Client: The target is a bacterial antibiotic biosynthesis monooxygenase.

Its sequence is: MSITRINEFHAKDGRADDLRKFLTSVIPAIESSAGCQSCQLLQSLDDPTRLVVVETWESVEAHQTAVKSIPPNNFAEIMKMLAETPKSAYFRSCDGK

The starting minibinder is: MSEELREIIEALLPAYEEAAKNKDDFEIKLYGRVLEDMMKAASEEEQKEIRKMMKEILKKYSQ

Computed backbone of the complex, before any changes:
Amino acid sequence: MSITRINEFHAKDGRADDLRKFLTSVIPAIESSAGCQSCQLLQSLDDPTRLVVVETWESVEAHQTAVKSIPPNNFAEIMKMLAETPKSAYFRSCDGK
Amino acid sequence: MSEELREIIEALLPAYEEAAKNKDDFEIKLYGRVLEDMMKAASEEEQKEIRKMMKEILKKYSQ
Repeated sequence: MSITRINEFHAKDGRADDLRKFLTSVIPAIESSAGCQSCQLLQSLDDPTRLVVVETWESVEAHQTAVKSIPPNNFAEIMKMLAETPKSAYFRSCDGK
Repeated sequence: MSEELREIIEALLPAYEEAAKNKDDFEIKLYGRVLEDMMKAASEEEQKEIRKMMKEILKKYSQ
């Protein structure tokens, strides 16, 4: 049964394009991780500084294992671009998809 | 420490604190690992100060 991880990011003023480009650049590595089923980057139409990454994983454990492999510098680069701490949570599908 | 490293540490500490506040073990370990790795570029005295702040954060939310 798959699990969805939703990550919400709020870029600093003037950094939205930098954040979008950086997140776009790391998606192939996320998609290649064991247990990743999909990864999609979304940008709010109402507020371009708000970006969301929606990932599906075989399990919570698969997601957590993959996160441990991410280079610390990638986290540091994202964090420098943010106006506030990212908000992330796990979800399961209510319709079986 | 460099201005870039200072900016990184100052962004990571609030994330570490939010994880501790929420009792989110996964995120505490994640941000703790990233902080430990990033601070290696700082002086030993600066590293000691950052670890003290991390310890104080964990104590603040330990109950």

Consultant: All the structures and binding effects we discuss are predicted by computation, not measured in a laboratory.

Client: What does the binder mutation R33E do? R33, on the second helix, lightly contacts the target's V67, K68, I70, P72 and F75.

Consultant: Predicted binding is reduced, so the starting design stays. E33 has no stable target contact, and the target's K68 now sits against binder F26 and near the like-charged binder K29. Glutamate may be too short to reach the surface that arginine skims.

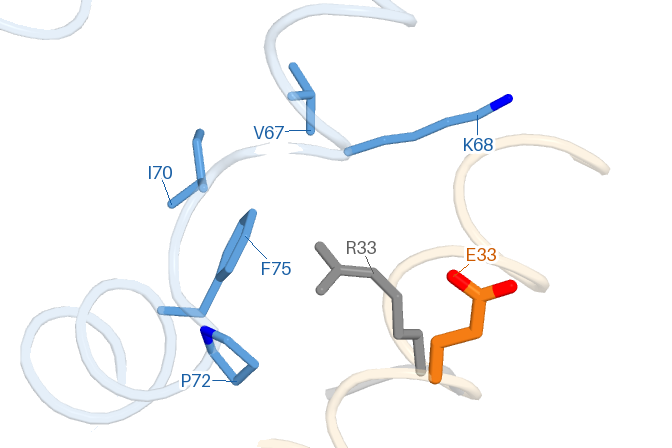
R33E beside target V67, K68, I70, P72 and F75, with the old side chain gray, the new one orange and target residues blue. These views use one predicted model apiece and draw its polar contacts as dashes; a bond that most other predictions lack is treated as absent in the text.

Client: F26, on the same binder helix, rests against the target's H63, Q64 and V67. How about F26Y?

Consultant: Predicted binding is essentially unchanged, and F26 is retained. Tyrosine meets the same residues, which suggests that the shared aromatic ring does the work and the hydroxyl adds little.

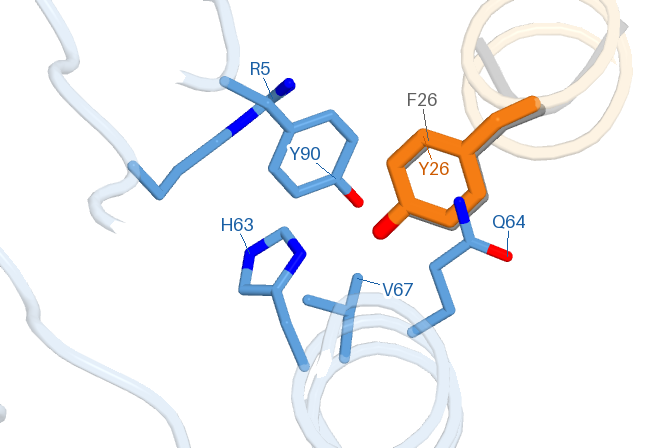
F26Y with target R5, H63, Q64, V67 and Y90.

Client: And F26K, replacing that same ring with lysine?

Consultant: This variant is a far poorer predicted binder and is dropped. It cannot be placed reliably on the target, so its contacts are unknown. A flexible, charged chain probably cannot replace the ring's broad packing surface.

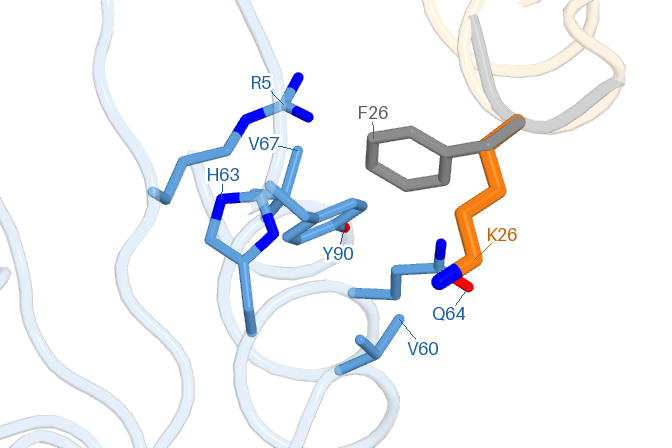
F26K laid onto the earlier design's pose, near target H63, Q64 and V67.

Client: What about R33W, where the arginine skims the target between V67 and F75?

Consultant: Predicted affinity decreases sharply, and R33 stays. No dependable bound arrangement emerges. The bulky ring may be hard to accommodate in this design, but there are no contacts to confirm that.

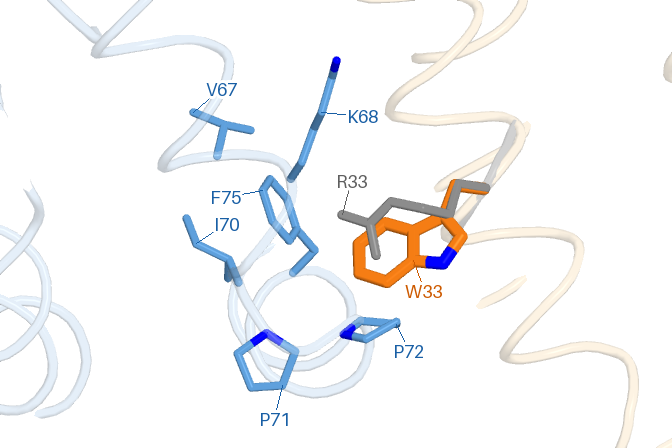
R33W overlaid on the earlier design's pose, near target V67, K68, I70, P72 and F75.

Client: A15, on the binder's first helix, grazes the target's M79 and T85. What happens with A15S?

Consultant: The modelled interaction gets weaker, so alanine remains. Serine brushes the same residues and target P86. A plausible cost is placing a hydroxyl in largely nonpolar surroundings without a good hydrogen-bond partner.

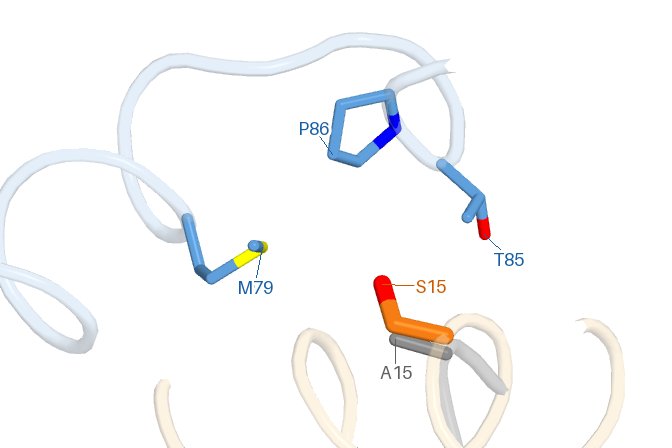
A15S with target M79, T85 and P86.

Client: Binder A41, on the second helix, has no lasting contact with the target. What does A41K do?

Consultant: Predicted binding is improved, making this the best design so far. The longer lysine just reaches the target's N73. A polar contact at the rim may contribute, though such a faint one is a thin explanation.

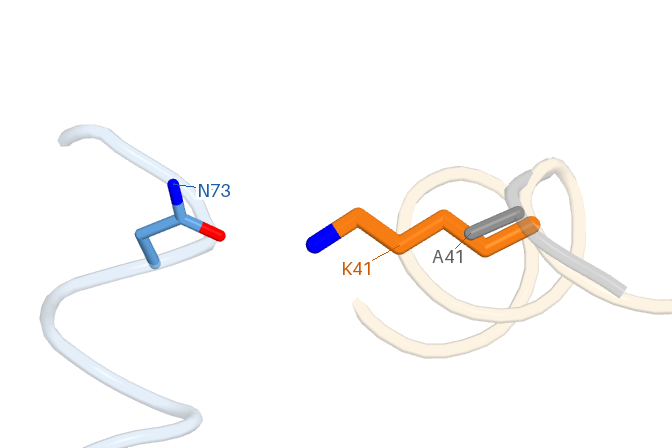
A41K beside target N73.

Client: Binder E7, on the first helix, forms a salt bridge with the target's K12. How does E7W fare?

Consultant: It is expected to hurt badly and is not kept. Tryptophan lies against target A76, M79 and K80, but the salt bridge is gone, and binder M38 loses target P72 and N73. The new packing apparently cannot repay those losses.

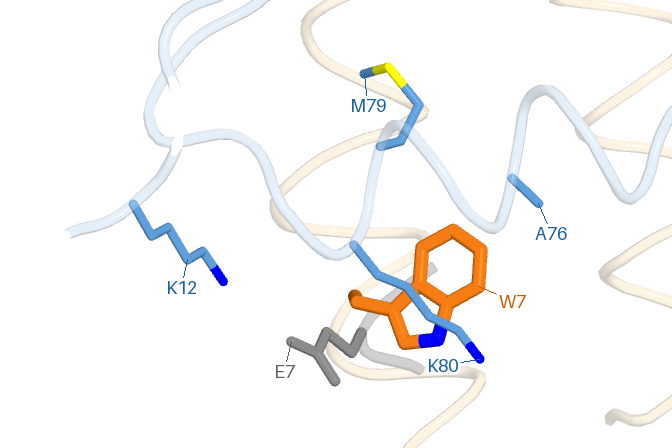
E7W with target K12, A76, M79 and K80.

Client: Next door, binder I8 sits against the target's A76 and K80. What about I8A?

Consultant: Predicted affinity decreases, so I8 stays. Alanine hardly reaches either residue. Binder E4 loses its salt bridge to target K80 and its proximity to the like-charged E77, while binder F26 loses target H63. Isoleucine's bulk probably helps seat this end of the helix.

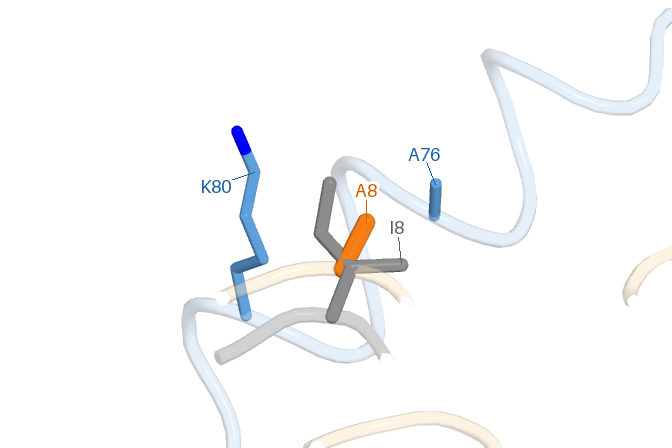
I8A with target A76 and K80.

Client: Consider E18S+Y31K. Binder E18, on the first helix, has no stable contact, while Y31, on the second, brushes the target's M79 and P86.

Consultant: The modelled interaction gets much weaker, and neither mutation is kept. Neither new residue holds a target contact, and binder F26 trades target H63 for K68. This variant alone cannot separate the two mutations' effects.

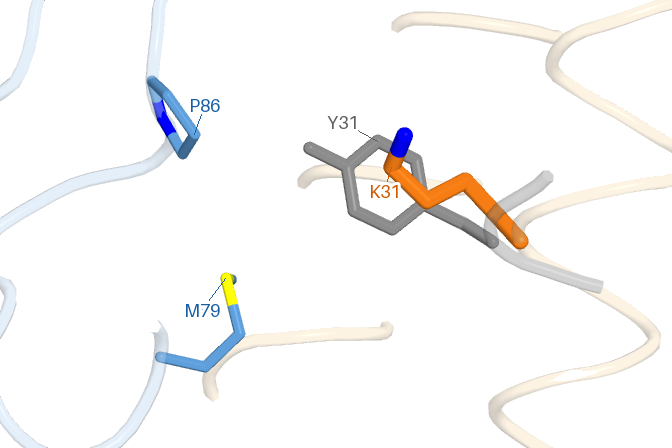
Y31K with target M79 and P86.

Client: What does Y31Q do alone, at that position beside target M79 and P86?

Consultant: Predicted binding is greatly reduced, so tyrosine stays. Q31 makes no lasting contact, and binder F26 again shifts from target H63 to K68. The salt bridges from binder E7 to target K12 and binder E27 to target R5 also disappear. Y31 may support the fit well beyond its own light contacts.

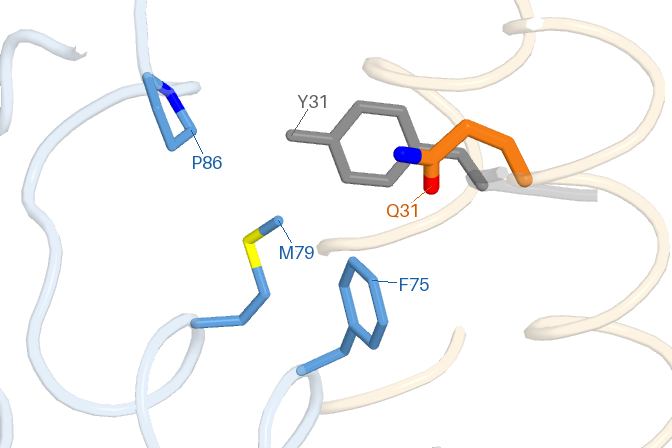
Y31Q with target F75, M79 and P86.

Client: And Y31L, putting a nonpolar side chain in that tyrosine's place?

Consultant: It too is a much poorer predicted binder and is set aside. Leucine does not engage the target, binder F26 loses target H63, and binder E27 loses its bridge to target R5. Hydrophobicity alone seems insufficient; tyrosine's size and shape probably matter.

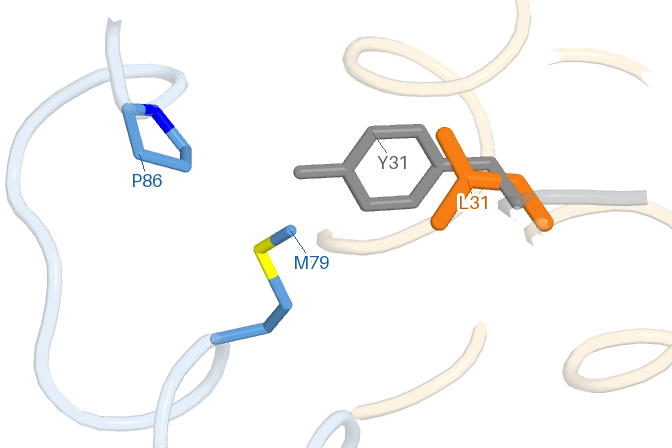
Y31L with target M79 and P86.

Client: What about P14A+E18V on the first helix? Binder P14 grazes the target's T85, and E18 has no consistent partner.

Consultant: Predicted affinity increases, and both mutations join A41K in the best design so far. V18 settles against target T85, which A14 still grazes. Binder M38 loses target P72 and N73, and binder E4 is no longer near the like-charged target E77. Valine's packing may help, as may removing a proline from a helix, but neither effect is isolated.

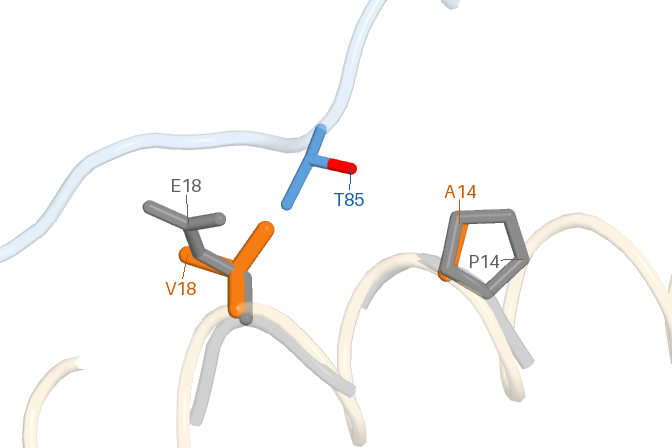
P14A+E18V beside target T85.

Client: In this design, binder R33 hydrogen-bonds to the backbone of target V67. How does R33E fare here?

Consultant: It is again expected to hurt, so arginine remains. E33 has no stable contact, and binder F26 loses target H63. Unlike arginine, glutamate cannot donate a hydrogen bond to a backbone carbonyl, which likely contributes.

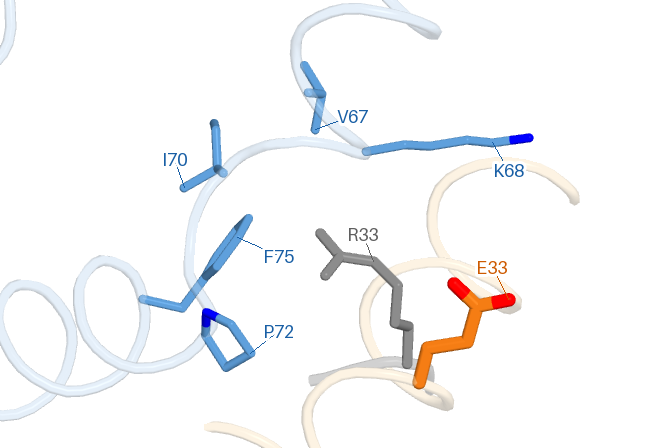
R33E with target V67, K68, I70, P72 and F75.

Client: Binder M38, on the second helix, now leans on the target's A76. What does M38Q do?

Consultant: The modelled interaction gets stronger, and M38Q is carried forward. Glutamine keeps the A76 contact and hydrogen-bonds to target N73, while binder R33 gains a hydrogen bond to the backbone of target I70. An amide with roughly methionine's reach seems to suit this partly polar spot.

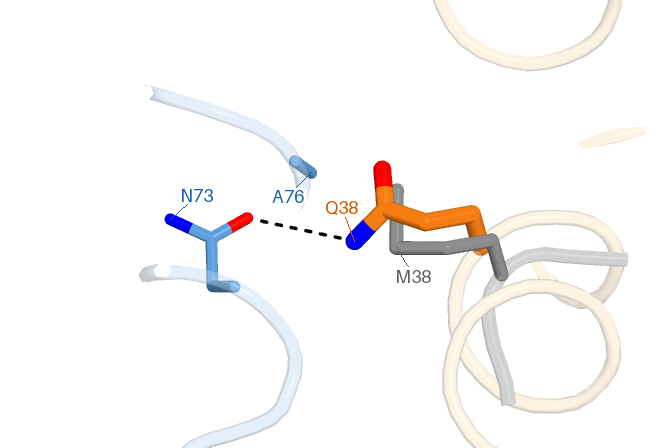
M38Q with target N73 and A76.

Client: Binder F26 still lies against target H63, Q64 and V67. What about F26T?

Consultant: Predicted affinity decreases steeply, so F26 stays. Threonine hydrogen-bonds to target Q64 and contacts V67 but loses H63, while binder Y31 gains contact with target F75. The new hydrogen bond apparently cannot make up for the missing ring.

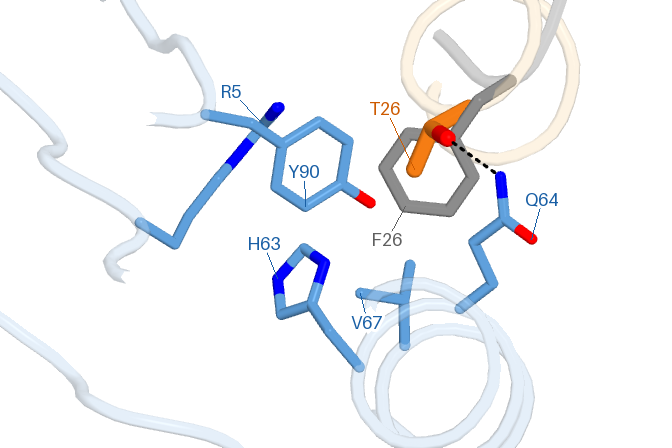
F26T with target R5, H63, Q64, V67 and Y90.

Client: How about M39S? Binder M39, on the second helix, has no persistent target contact.

Consultant: Predicted binding is about the same, and the mutation is not adopted. Serine also stays clear of the target, though binder K41 gains a hydrogen bond to target N73. Position 39 probably contributes little to the interface.

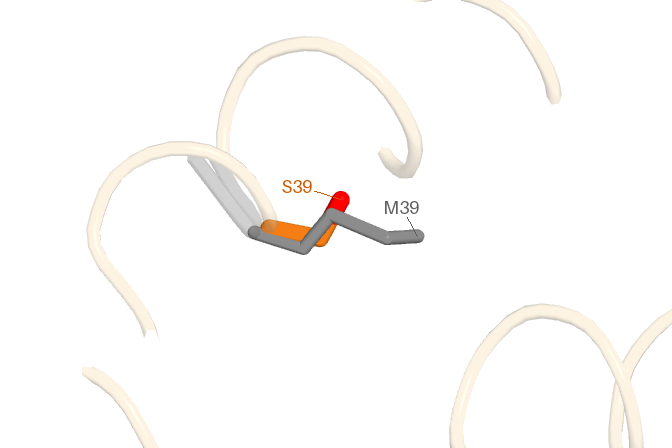
M39S, with no target residue close enough to draw.

Client: Binder R33 now hydrogen-bonds to the target backbone at V67 and I70. What does R33W do in this setting?

Consultant: It leaves predicted binding roughly unchanged, and R33 is retained. Tryptophan rests on target P72 and F75, while binder L30 loses target V67 and binder V34 loses target P72. The new packing may offset the lost contacts. The same mutation is very costly in the starting design, so its effect appears to depend on the surrounding sequence.

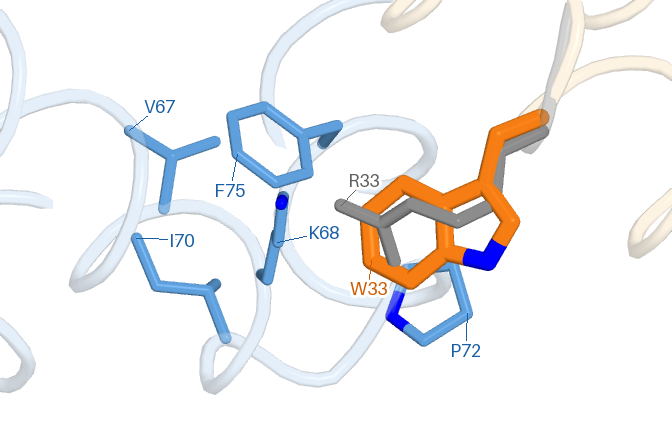
R33W with target V67, K68, I70, P72 and F75.

Client: And E4F+V18S? Binder E4 lies against target K80 and forms a salt bridge with it, while binder V18 sits on target T85.

Consultant: The pair gives a far poorer predicted binder and is discarded. F4 still contacts K80 but cannot pair with its charge, and S18 only brushes T85. Either loss could matter, and their shares are unknown.

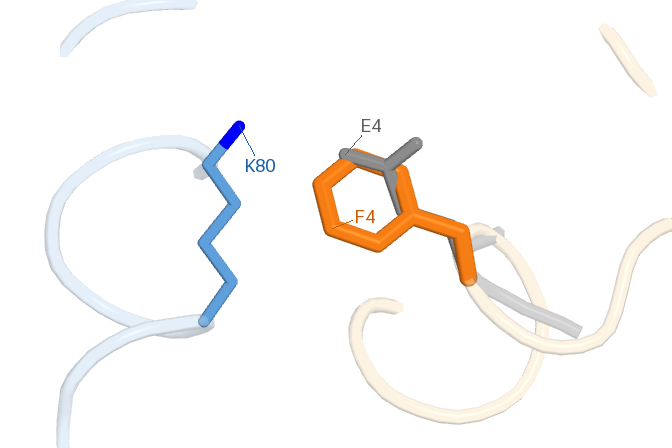
E4F beside target K80.

Client: What does F26V do, where the binder's ring meets target H63, Q64 and V67?

Consultant: The modelled interaction gets far weaker, and phenylalanine remains. Valine keeps only the Q64 contact. Together with the tyrosine, lysine and threonine variants, this suggests that the site needs a broad aromatic surface.

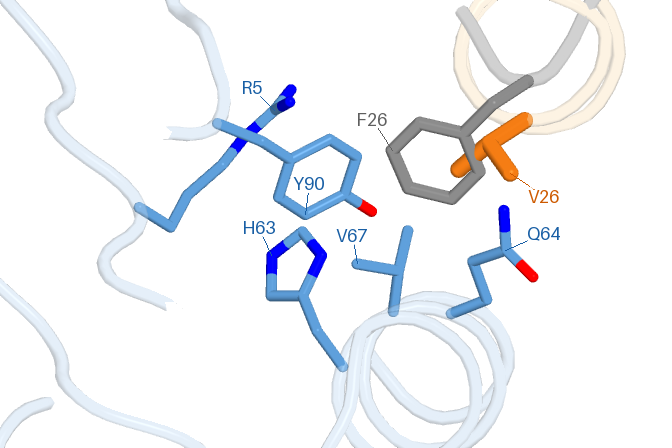
F26V with target R5, H63, Q64, V67 and Y90.

Client: Which design is best overall?

Consultant: The one carrying P14A+E18V+M38Q+A41K. It is a far better predicted binder than the starting design, and its interface is modelled with confidence.

Its sequence is: MSEELREIIEALLAAYEVAAKNKDDFEIKLYGRVLEDQMKKASEEEQKEIRKMMKEILKKYSQ

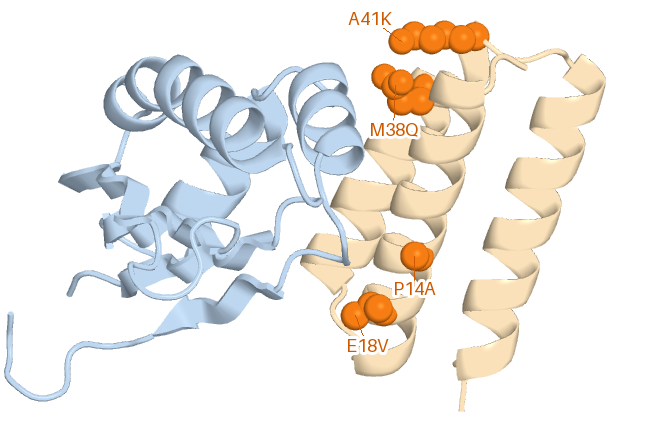
The whole final complex, with the target pale blue, the binder pale orange and the side chains that differ from the start as orange spheres.

Client: So what does this target want from a binder?

Consultant: The predictions favor two helices presenting a nonpolar center with polar partners around it. On the binder's second helix, they favor phenylalanine or tyrosine at 26, against target H63, Q64 and V67, and tyrosine at 31, despite its light contacts. Binder L30, V34 and D37 cover target V67, P72 and F75, and binder E27 pairs with target R5, though no variant tests these positions. Glutamine at 38 reaches target N73, and lysine is preferred to alanine at 41. Arginine at 33 hydrogen-bonds to the target backbone, with tryptophan tolerated only in the later design.

On the first helix, the predictions favor a bulky nonpolar residue at 8, against target A76 and K80, and alanine over serine at 15. Binder A11 and L12 cover target M79, and binder A14 and V18 are favored as a pair near target T85. Glutamate at 4 pairs with target K80, though it is never changed alone. Glutamate is also preferred to tryptophan at 7, even though its bridge to target K12 is not among the final contacts.

The predictions argue against small or charged residues at 26, against lysine, glutamine or leucine at 31, and against glutamate at 33. They also disfavor shrinking the side chain at 8 or trading a salt bridge for aromatic bulk.